The target is a DUF2325 domain-containing protein from Marispirochaeta.

Target sequence: MKIVIAGGIKSMERQYKELSRQHGAKCTLFNRNVPDLAKRIRNANAVIVFTNEVSHKMASNCSKTCKKYSICIRRLSSSSMCKLEQALTEIVSNQKSA

Starting nanobody, numbered sequentially along its chain: QVQLQESGGGLVQAGDSLRLSCTTSGSTSSIARVGWFRQAPGEEREFGASIGRYGYAEYADSVKGRFTISRDNAKNTVYLQMNSLKAEDTAVYYCAASAYFELTRESAAKYWGQGTQVTVSS

A model of the two together, with the target as the first chain:
């Protein structure tokens, strides 16, 4: 399962990837609104956006791209590991229940 | 490789509170979630609550609002605060641990404690 994480703290990337792996997911972290972001979202199973850590333009691009390609999106107001743990659990449970 | 030790069980009256503790030891880096199951006499073991490494908690509907699970990583201990206890909460409470994000079914548990009796008299 492929996850895009938009925002977050760059020094925490290892922890984001390890937590994702524990949920059977492989994540890619983007902390800037770059052209490659839309390509990666299109090929992902889900997107997690840390809304306090991305520009309004980046958040809008994530939302629009996810809507266009029917990609699951979760918006979190904080980049805490607890909130990421919750989001990953919910995403993986929904994917497996289908 | 992982040992779970429960404590804090006992006899209380309906409406009382009780706090259970589960201390983990051994190869704990492999543990993703720790939680509590309970088994009343003649019943199957049922899920109560679980908590992940970073504090995300899940609760069975029957205990939601009355029970709170928490953890102290420095002590390798998970707590179950049980408030407003009812006679129906009478059971042996088992600490359980899983290497996966999921611990809502008995089959998901890799490690078990020996259990602690909680008895709620009316």
């Amino acid at each position: 399962m492929k996850i895009v994480i938009a925002g977050g703290i760059k020094s925490m990337e290892r922890q984001y990837k390890e937590l994702s792996r524990q949920h059977g997911a492989k994540c890619t972290l983007f902390n800037r609104n770059v052209p490659d972001l839309a390509k990666r979202i299109r090929n992902a199973n889900a997107v997690i956006v840390f809304t306090n850590e991305v520009s309004h333009k980046m958040a809008s691009n994530c939302s629009k791209t996810c809507k266009k390609y029917s990609i699951c999106i979760r918006r979190l107001s904080s980049s805490s590991m607890c909130k990421l743990e919750q989001a990953l659990t919910e995403i993986v449970s929904n994917q497996k229940s289908a | 490789q992982v040992q779970l030790q429960e404590s804090g069980g006992g006899l209380v009256q309906a409406g009382d509170s009780l706090r259970l503790s589960c201390t983990t030891s051994g190869s704990t880096s492999s543990i993703a979630r720790v939680g509590w199951f309970r088994q009343a006499p003649g019943e199957e073991r049922e899920f109560g609550a679980s908590i992940g490494r970073y504090g995300y908690a899940e609760y069975a509907d029957s205990v939601k609002g009355r029970f709170t699970i928490s953890r102290d990583n420095a002590k390798n201990t998970v707590y179950l605060q049980m408030n407003s206890l009812k006679a129906e909460d009478t059971a042996v409470y088992y600490c359980a641990a899983s290497a996966y994000f999921e611990l809502t079914r008995e089959s998901a548990a890799k490690y078990w404690g020996q259990g602690t009796q909680v008895t709620v008299s009316s």

Every structure and outcome here comes from computational prediction, with no assay behind it.

Q: With alanine in place of Tyr56, is the nanobody a stronger binder than the starting design?

A: No, it is predicted to be weaker. In the binder's CDR2 loop, Tyr56 makes a backbone hydrogen bond to the target's Glu85 and rests against Glu85, Gln86 and Thr89. The alanine variant cannot be placed reliably, so the ring's broad contact probably matters in this setting. The starting design remains the current lead.

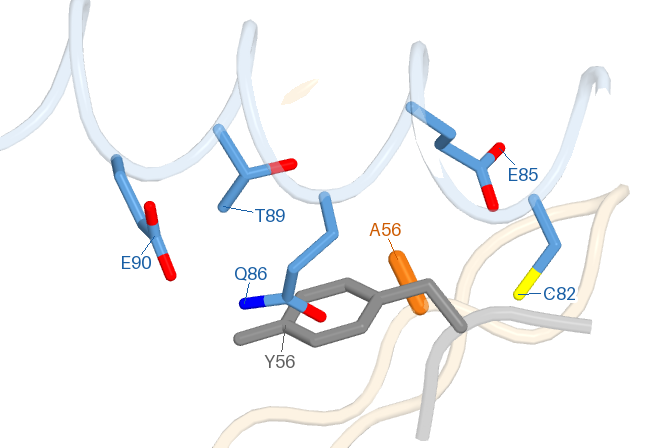
Alanine in place of Tyr56 near target Glu85, Gln86 and Thr89, with the old side chain gray, the new one orange and target residues blue. Each close-up shows one of several predicted models, with close polar atoms joined by dashes; the text goes by what most predictions agree on, which may be fewer bonds.

Q: Do threonine in place of Glu58 and proline in place of Phe101 hurt binding?

A: No, they are predicted to help. Glu58 only grazes the target's Thr89, and threonine makes no lasting contact. In CDR3, Phe101 meets the target's His23 and Val92, while proline keeps just His23. Fewer contacts do not explain a gain, though proline may steady the loop by restricting its backbone. Neither mutation can take the credit alone, and both enter the current lead.

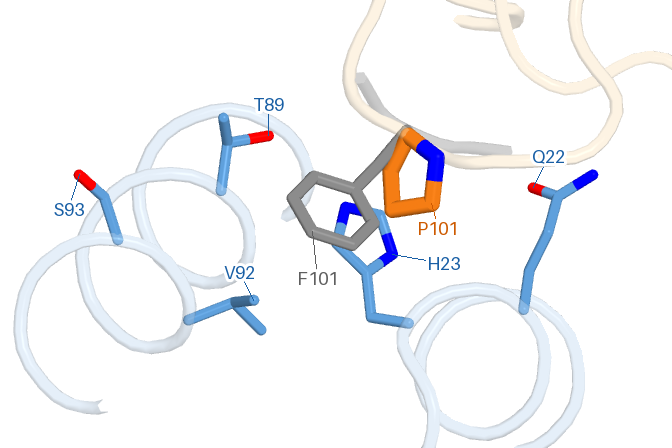
Proline in place of Phe101, near target His23 and Val92.

Q: If I may ask, do phenylalanine in place of Ser30, leucine in place of Ala32, serine in place of Gly55 and leucine in place of Tyr56 loosen the binder's hold?

A: Yes, the modelled hold is greatly reduced. In CDR1, Ser30 brushes the target's Gln22 and Ala32 sits against it, while Gly55 and Tyr56 bond to the target's Glu85 through the backbone. The variant has no dependable placement. Added bulk or the missing ring could be responsible, but this step cannot separate them.

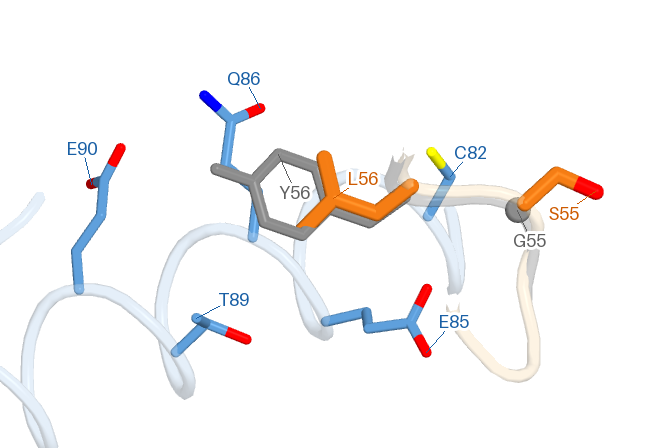
Leucine in place of Tyr56 and serine in place of Gly55, near target Glu85, Gln86 and Thr89.

Q: If we put isoleucine in place of Ala32, asparagine in place of Arg53, alanine in place of Tyr56 and glutamine in place of Tyr100, do we lose affinity?

A: No, we gain predicted affinity. Ile32 still meets the target's Gln22, and Asn53 preserves the backbone bond to Glu85. Ala56 keeps its own bond and its contact with Glu85 and Gln86, giving up Thr89. Position 100 has no persistent contact either way. Elsewhere, the binder's Glu102 gains a salt bridge to the target's Lys96.

Notice that alanine at 56 sets the starting design back, yet belongs to an improvement here. A mutation's effect can evidently depend on its company. All four join the current lead.

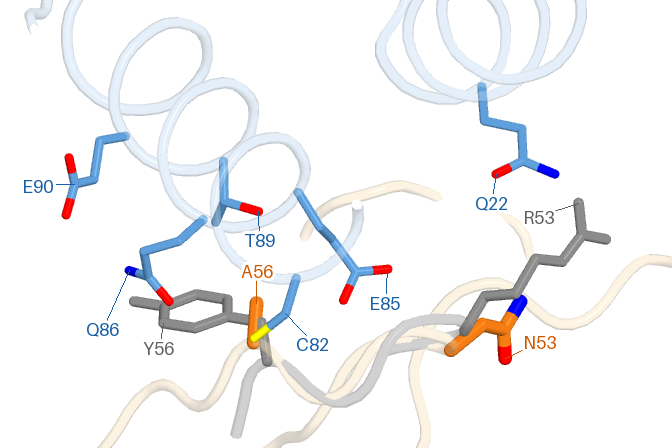
Alanine in place of Tyr56 and asparagine in place of Arg53, near target Glu85, Gln86 and Thr89.

Q: Can you tell me whether leucine in place of Glu102 improves or worsens binding?

A: It improves predicted binding. The salt bridge to the target's Lys96 goes, and leucine settles against Val92, Ser93 and Lys96 on the target's helix. An exposed salt bridge competes with water and is often worth little, whereas leucine can cover nonpolar surface, including valine and the hydrocarbon stem of lysine. That is the likely benefit, and this variant becomes the current lead.

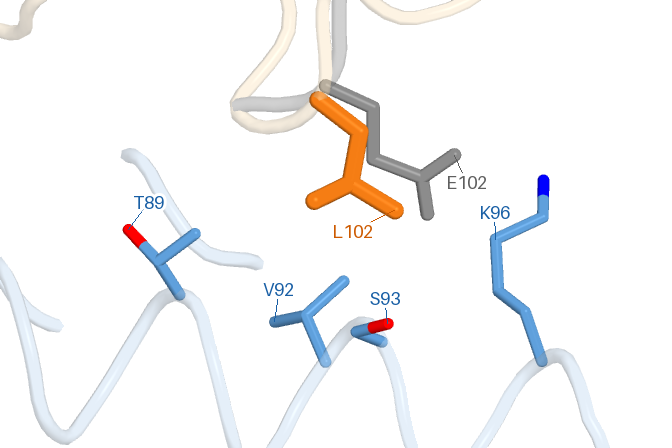
Leucine in place of Glu102, near target Val92, Ser93 and Lys96.

Q: Does histidine in place of Pro101 make this binder stickier?

A: No, it is expected to be far less sticky. Histidine keeps the target's His23 and adds Val92, but the binder's Leu102 loses Val92 and Lys96, and its Arg33 loses a hydrogen bond to the target's Thr89. Proline may be holding the loop so that its neighbor fits. One added contact can come at the cost of others.

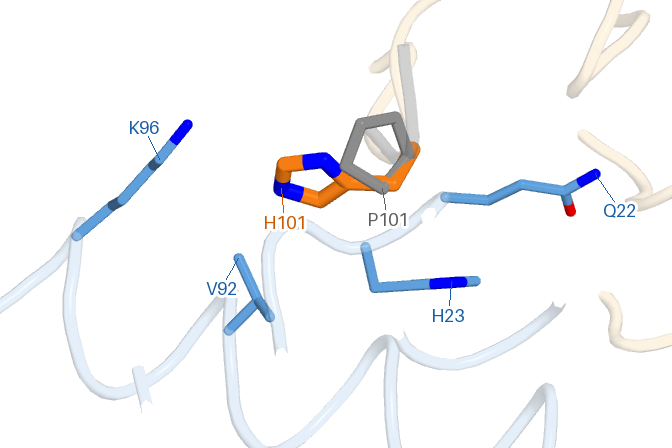
Histidine in place of Pro101, near target His23, Val92 and Lys96.

Q: With phenylalanine in place of Tyr54 and leucine in place of Ala57, is the binder stronger than the current lead?

A: No, it is computed to be weaker. Like tyrosine, phenylalanine lies against the target's Leu19, Met81 and Glu85 and keeps the backbone bond to Glu85. Ala57 scarcely reaches the target's Gln86, while Leu57 gains a backbone bond to it. These contacts leave the decline unexplained; either the missing hydroxyl or the bulk at 57 might matter.

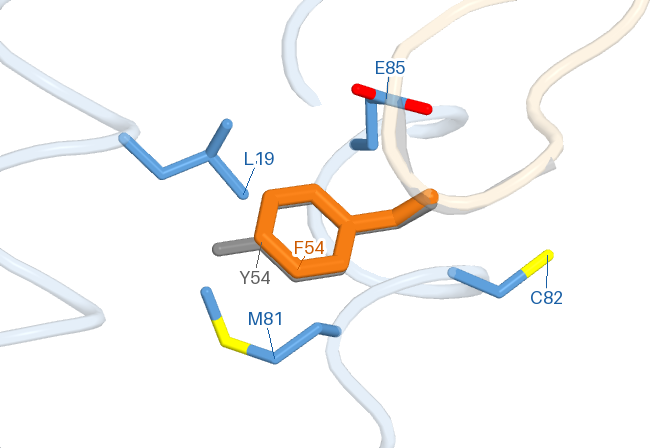
Phenylalanine in place of Tyr54, near target Leu19, Met81 and Glu85.

Q: Do asparagine in place of Tyr54 and glycine in place of Ala57 hurt binding?

A: Yes, they hurt predicted binding badly, leaving the complex uncertain. Small, polar asparagine is a poor substitute for a ring covering the target's Leu19 and Met81. Glycine may also loosen CDR2 beside the target's Gln86.

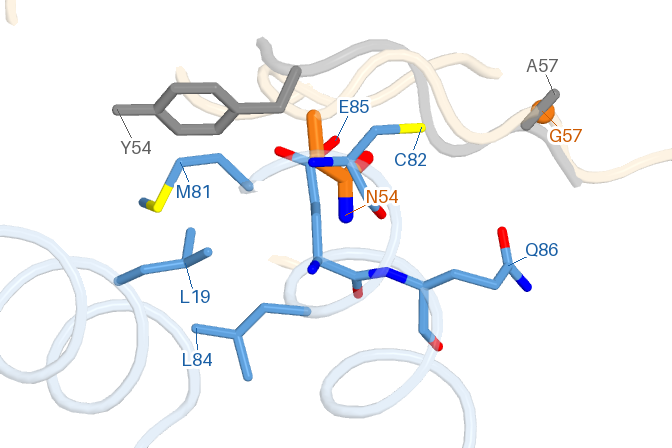
Asparagine in place of Tyr54 and glycine in place of Ala57, overlaid on the current lead's pose near target Leu19, Met81, Glu85 and Gln86.

Q: Might I ask whether glycine in place of Ala56 and isoleucine in place of Leu102 reduce the binder's hold?

A: Yes, the predicted hold drops sharply. Gly56 retains the backbone bond to the target's Glu85 but no longer nestles against Glu85 and Gln86. Ile102 keeps the target's Val92 and Ser93 and trades Lys96 for Thr89. Even alanine's methyl group may be useful, although isoleucine's different branching could also contribute.

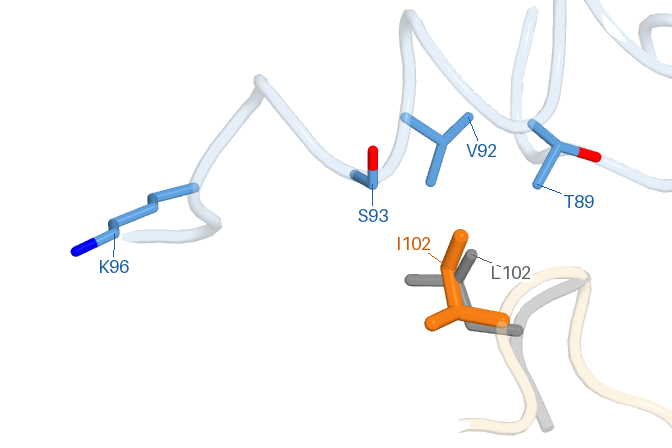
Isoleucine in place of Leu102, near target Thr89, Val92, Ser93 and Lys96.

Q: If we put glycine in place of Asn53 and arginine in place of Tyr54, do we lose affinity?

A: Yes, predicted affinity falls steeply, and no convincing arrangement emerges. Both original residues make backbone bonds to the target's Glu85. Arginine might seem a good partner for that glutamate, but it brings charge to where the ring covers Leu19 and Met81. Glycine next door may add unwanted flexibility.

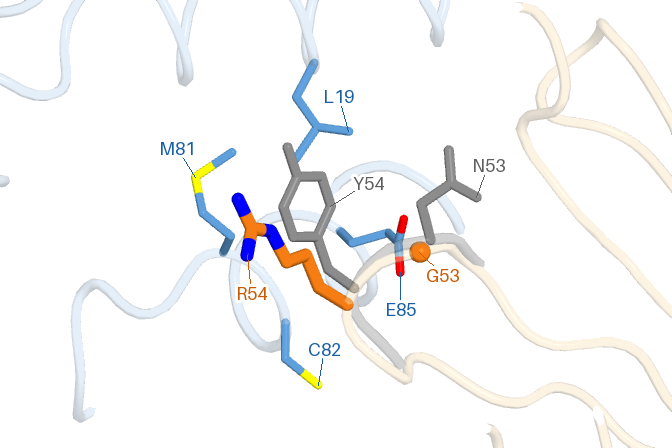
Arginine in place of Tyr54 and glycine in place of Asn53, overlaid on the current lead's pose near target Leu19, Met81 and Glu85.

Q: Do glutamine in place of Arg33 and aspartate in place of Asn53 improve or worsen binding?

A: They worsen modelled binding considerably. Gln33 loses arginine's hydrogen bond to the target's Thr89, and the binder's Leu102 slips off Val92 and Lys96. Asp53 keeps the backbone bond to the target's Glu85, but puts a negative charge near that acidic residue. Shorter reach at 33 and repulsion at 53 are both plausible causes.

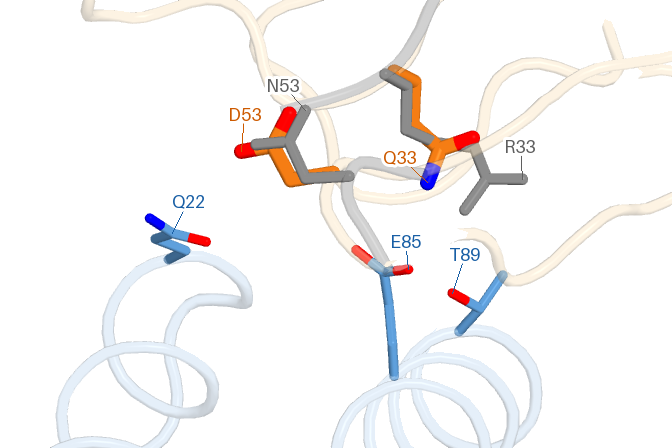
Aspartate in place of Asn53 and glutamine in place of Arg33, near target Glu85 and Thr89.

Q: Do alanine in place of Pro101 and methionine in place of Leu102 make the binder stickier?

A: No, it is predicted to be less sticky. Ala101 still touches the target's His23, but Met102 keeps only Ser93, losing Val92 and Lys96. The binder's Arg33 again loses its bond to Thr89. Both new residues are more flexible, so CDR3 may sit less snugly.

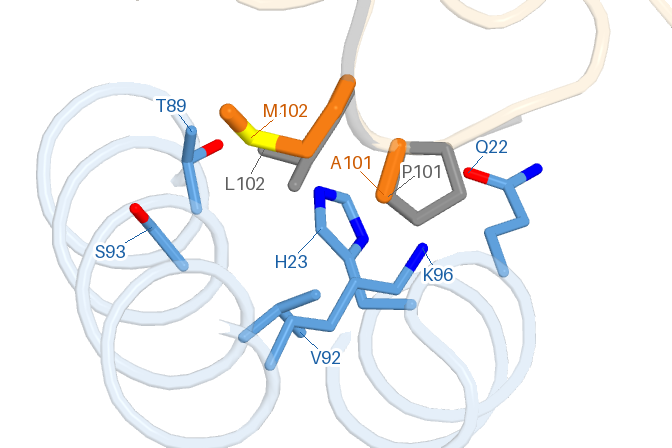
Methionine in place of Leu102 and alanine in place of Pro101, near target His23, Val92, Ser93 and Lys96.

Q: Is the variant with valine in place of Leu102 a stronger binder than the current lead?

A: No, it is predicted to be about equivalent. The shorter valine keeps the target's Val92 and Ser93 and lets go of Lys96. This suggests that the lysine contact is dispensable when a nonpolar side chain covers the other two. The current lead keeps leucine.

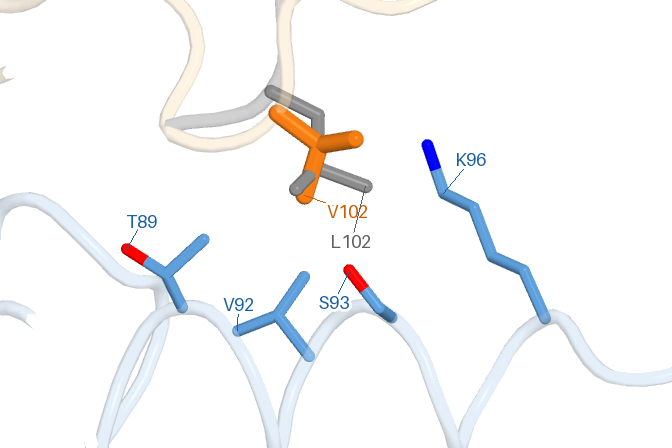
Valine in place of Leu102, near target Val92, Ser93 and Lys96.

Q: Do asparagine in place of Arg33, arginine in place of Tyr54, serine in place of Ala56 and asparagine in place of Leu102 hurt binding?

A: Yes, predicted binding suffers greatly, and the binder's position becomes unclear. These mutations shorten the side chain that bonds to the target's Thr89 and put polar groups where the current lead meets Leu19, Met81, Gln86 and Val92. Losing nonpolar cover is a likely cause, though no single mutation can be blamed.

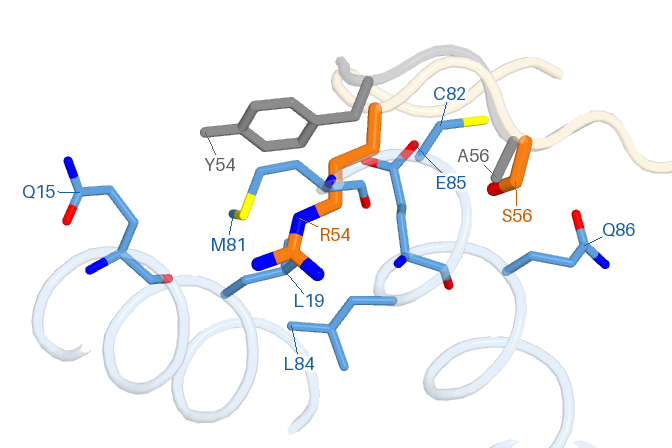
Arginine in place of Tyr54 and serine in place of Ala56, overlaid on the current lead's pose near target Leu19, Met81, Glu85 and Gln86.

Q: And may I ask whether leucine in place of Tyr54 and histidine in place of Ala57 weaken the hold?

A: Yes, the expected hold is much reduced, with no trustworthy model of the complex. Leucine is nonpolar but lacks the flat ring that spans the target's Leu19, Met81 and Glu85. Shape may therefore matter at 54, unless the fault lies with histidine crowding the target's Gln86.

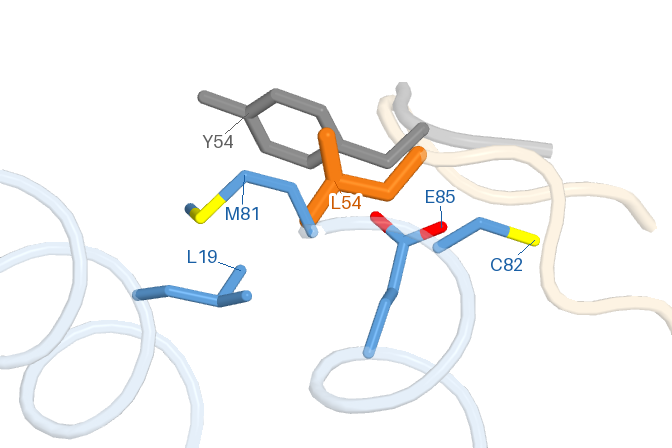
Leucine in place of Tyr54, overlaid on the current lead's pose near target Leu19, Met81 and Glu85.

Q: If we put phenylalanine in place of Gly55, do we lose affinity?

A: Yes, computed affinity falls. The backbone bond to the target's Glu85 survives, and the ring gains no steady contact. The contacts give no clear cause, but glycine may permit a turn in CDR2 that a side chain strains.

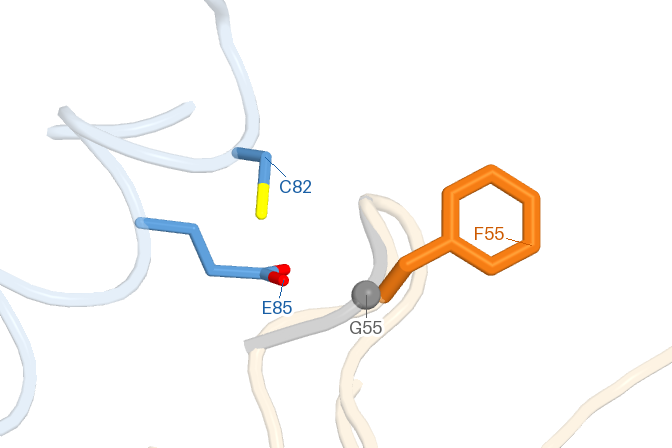
Phenylalanine in place of Gly55, near target Cys82 and Glu85.

Q: Can you tell me whether lysine in place of Gly52, asparagine in place of Gly55, glutamate in place of Pro101 and glycine in place of Leu102 improve or worsen binding?

A: They worsen predicted binding severely, and the variant finds no secure placement. Gly52 lightly touches the target's Glu85 and Gly55 bonds to it, so larger residues may distort CDR2. Meanwhile, CDR3 gives up its proline against the target's His23 and its leucine against Val92, Ser93 and Lys96. Either loop could account for the loss.

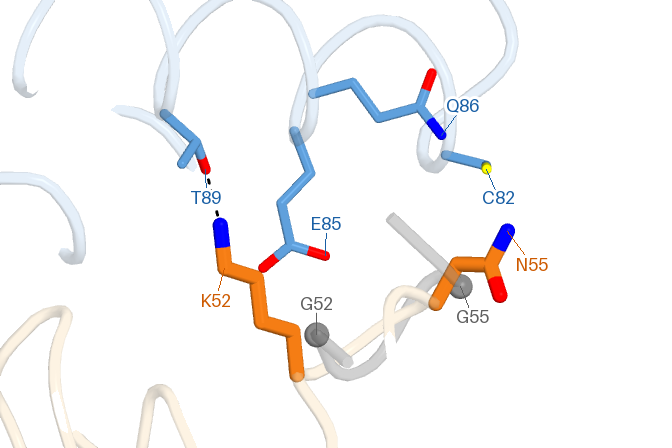
Asparagine in place of Gly55 and lysine in place of Gly52, near target Glu85, Gln86 and Thr89.

The best design overall comes from the fifth step. It carries Ile32, Asn53, Ala56, Thr58, Gln100, Pro101 and Leu102, and is predicted to bind far better than the start, with a confidently modelled interface.

Final sequence: QVQLQESGGGLVQAGDSLRLSCTTSGSTSSIIRVGWFRQAPGEEREFGASIGNYGAATYADSVKGRFTISRDNAKNTVYLQMNSLKAEDTAVYYCAASAQPLLTRESAAKYWGQGTQVTVSS

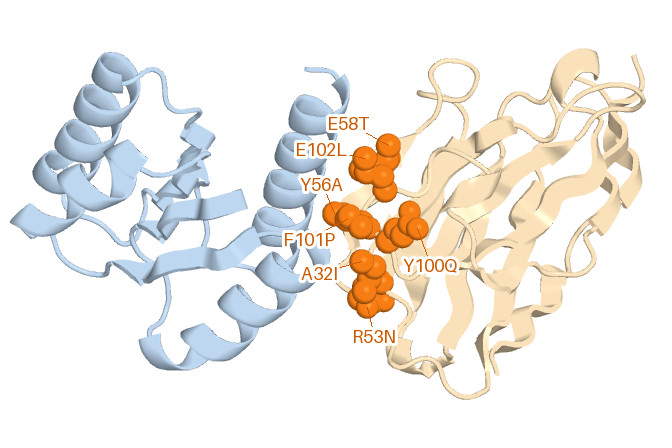
The whole final complex, with the target pale blue, the binder pale orange and side chains that differ from the start as orange spheres.

So what does this helical face want from a binder? The predictions favor a CDR2 whose residues 53 to 56 make backbone hydrogen bonds to the target's Glu85. Within it, they favor tyrosine at 54 over the target's Leu19 and Met81, glycine at 55 and, in this design, alanine at 56 against Glu85 and Gln86. In CDR1, Ile32 meets the target's Gln22 and the long Arg33 reaches Thr89. In CDR3, they favor proline at 101 beside the target's His23, then leucine or valine at 102 against Val92 and Ser93.

Single mutations argue against a bulky ring at 55, histidine at 101 and glutamate at 102. With less certainty, since these changes come in groups, the predictions also discourage replacing Tyr54 or Ala57, shortening Arg33, adding glycines to CDR2 and placing an acidic side chain near the target's Glu85.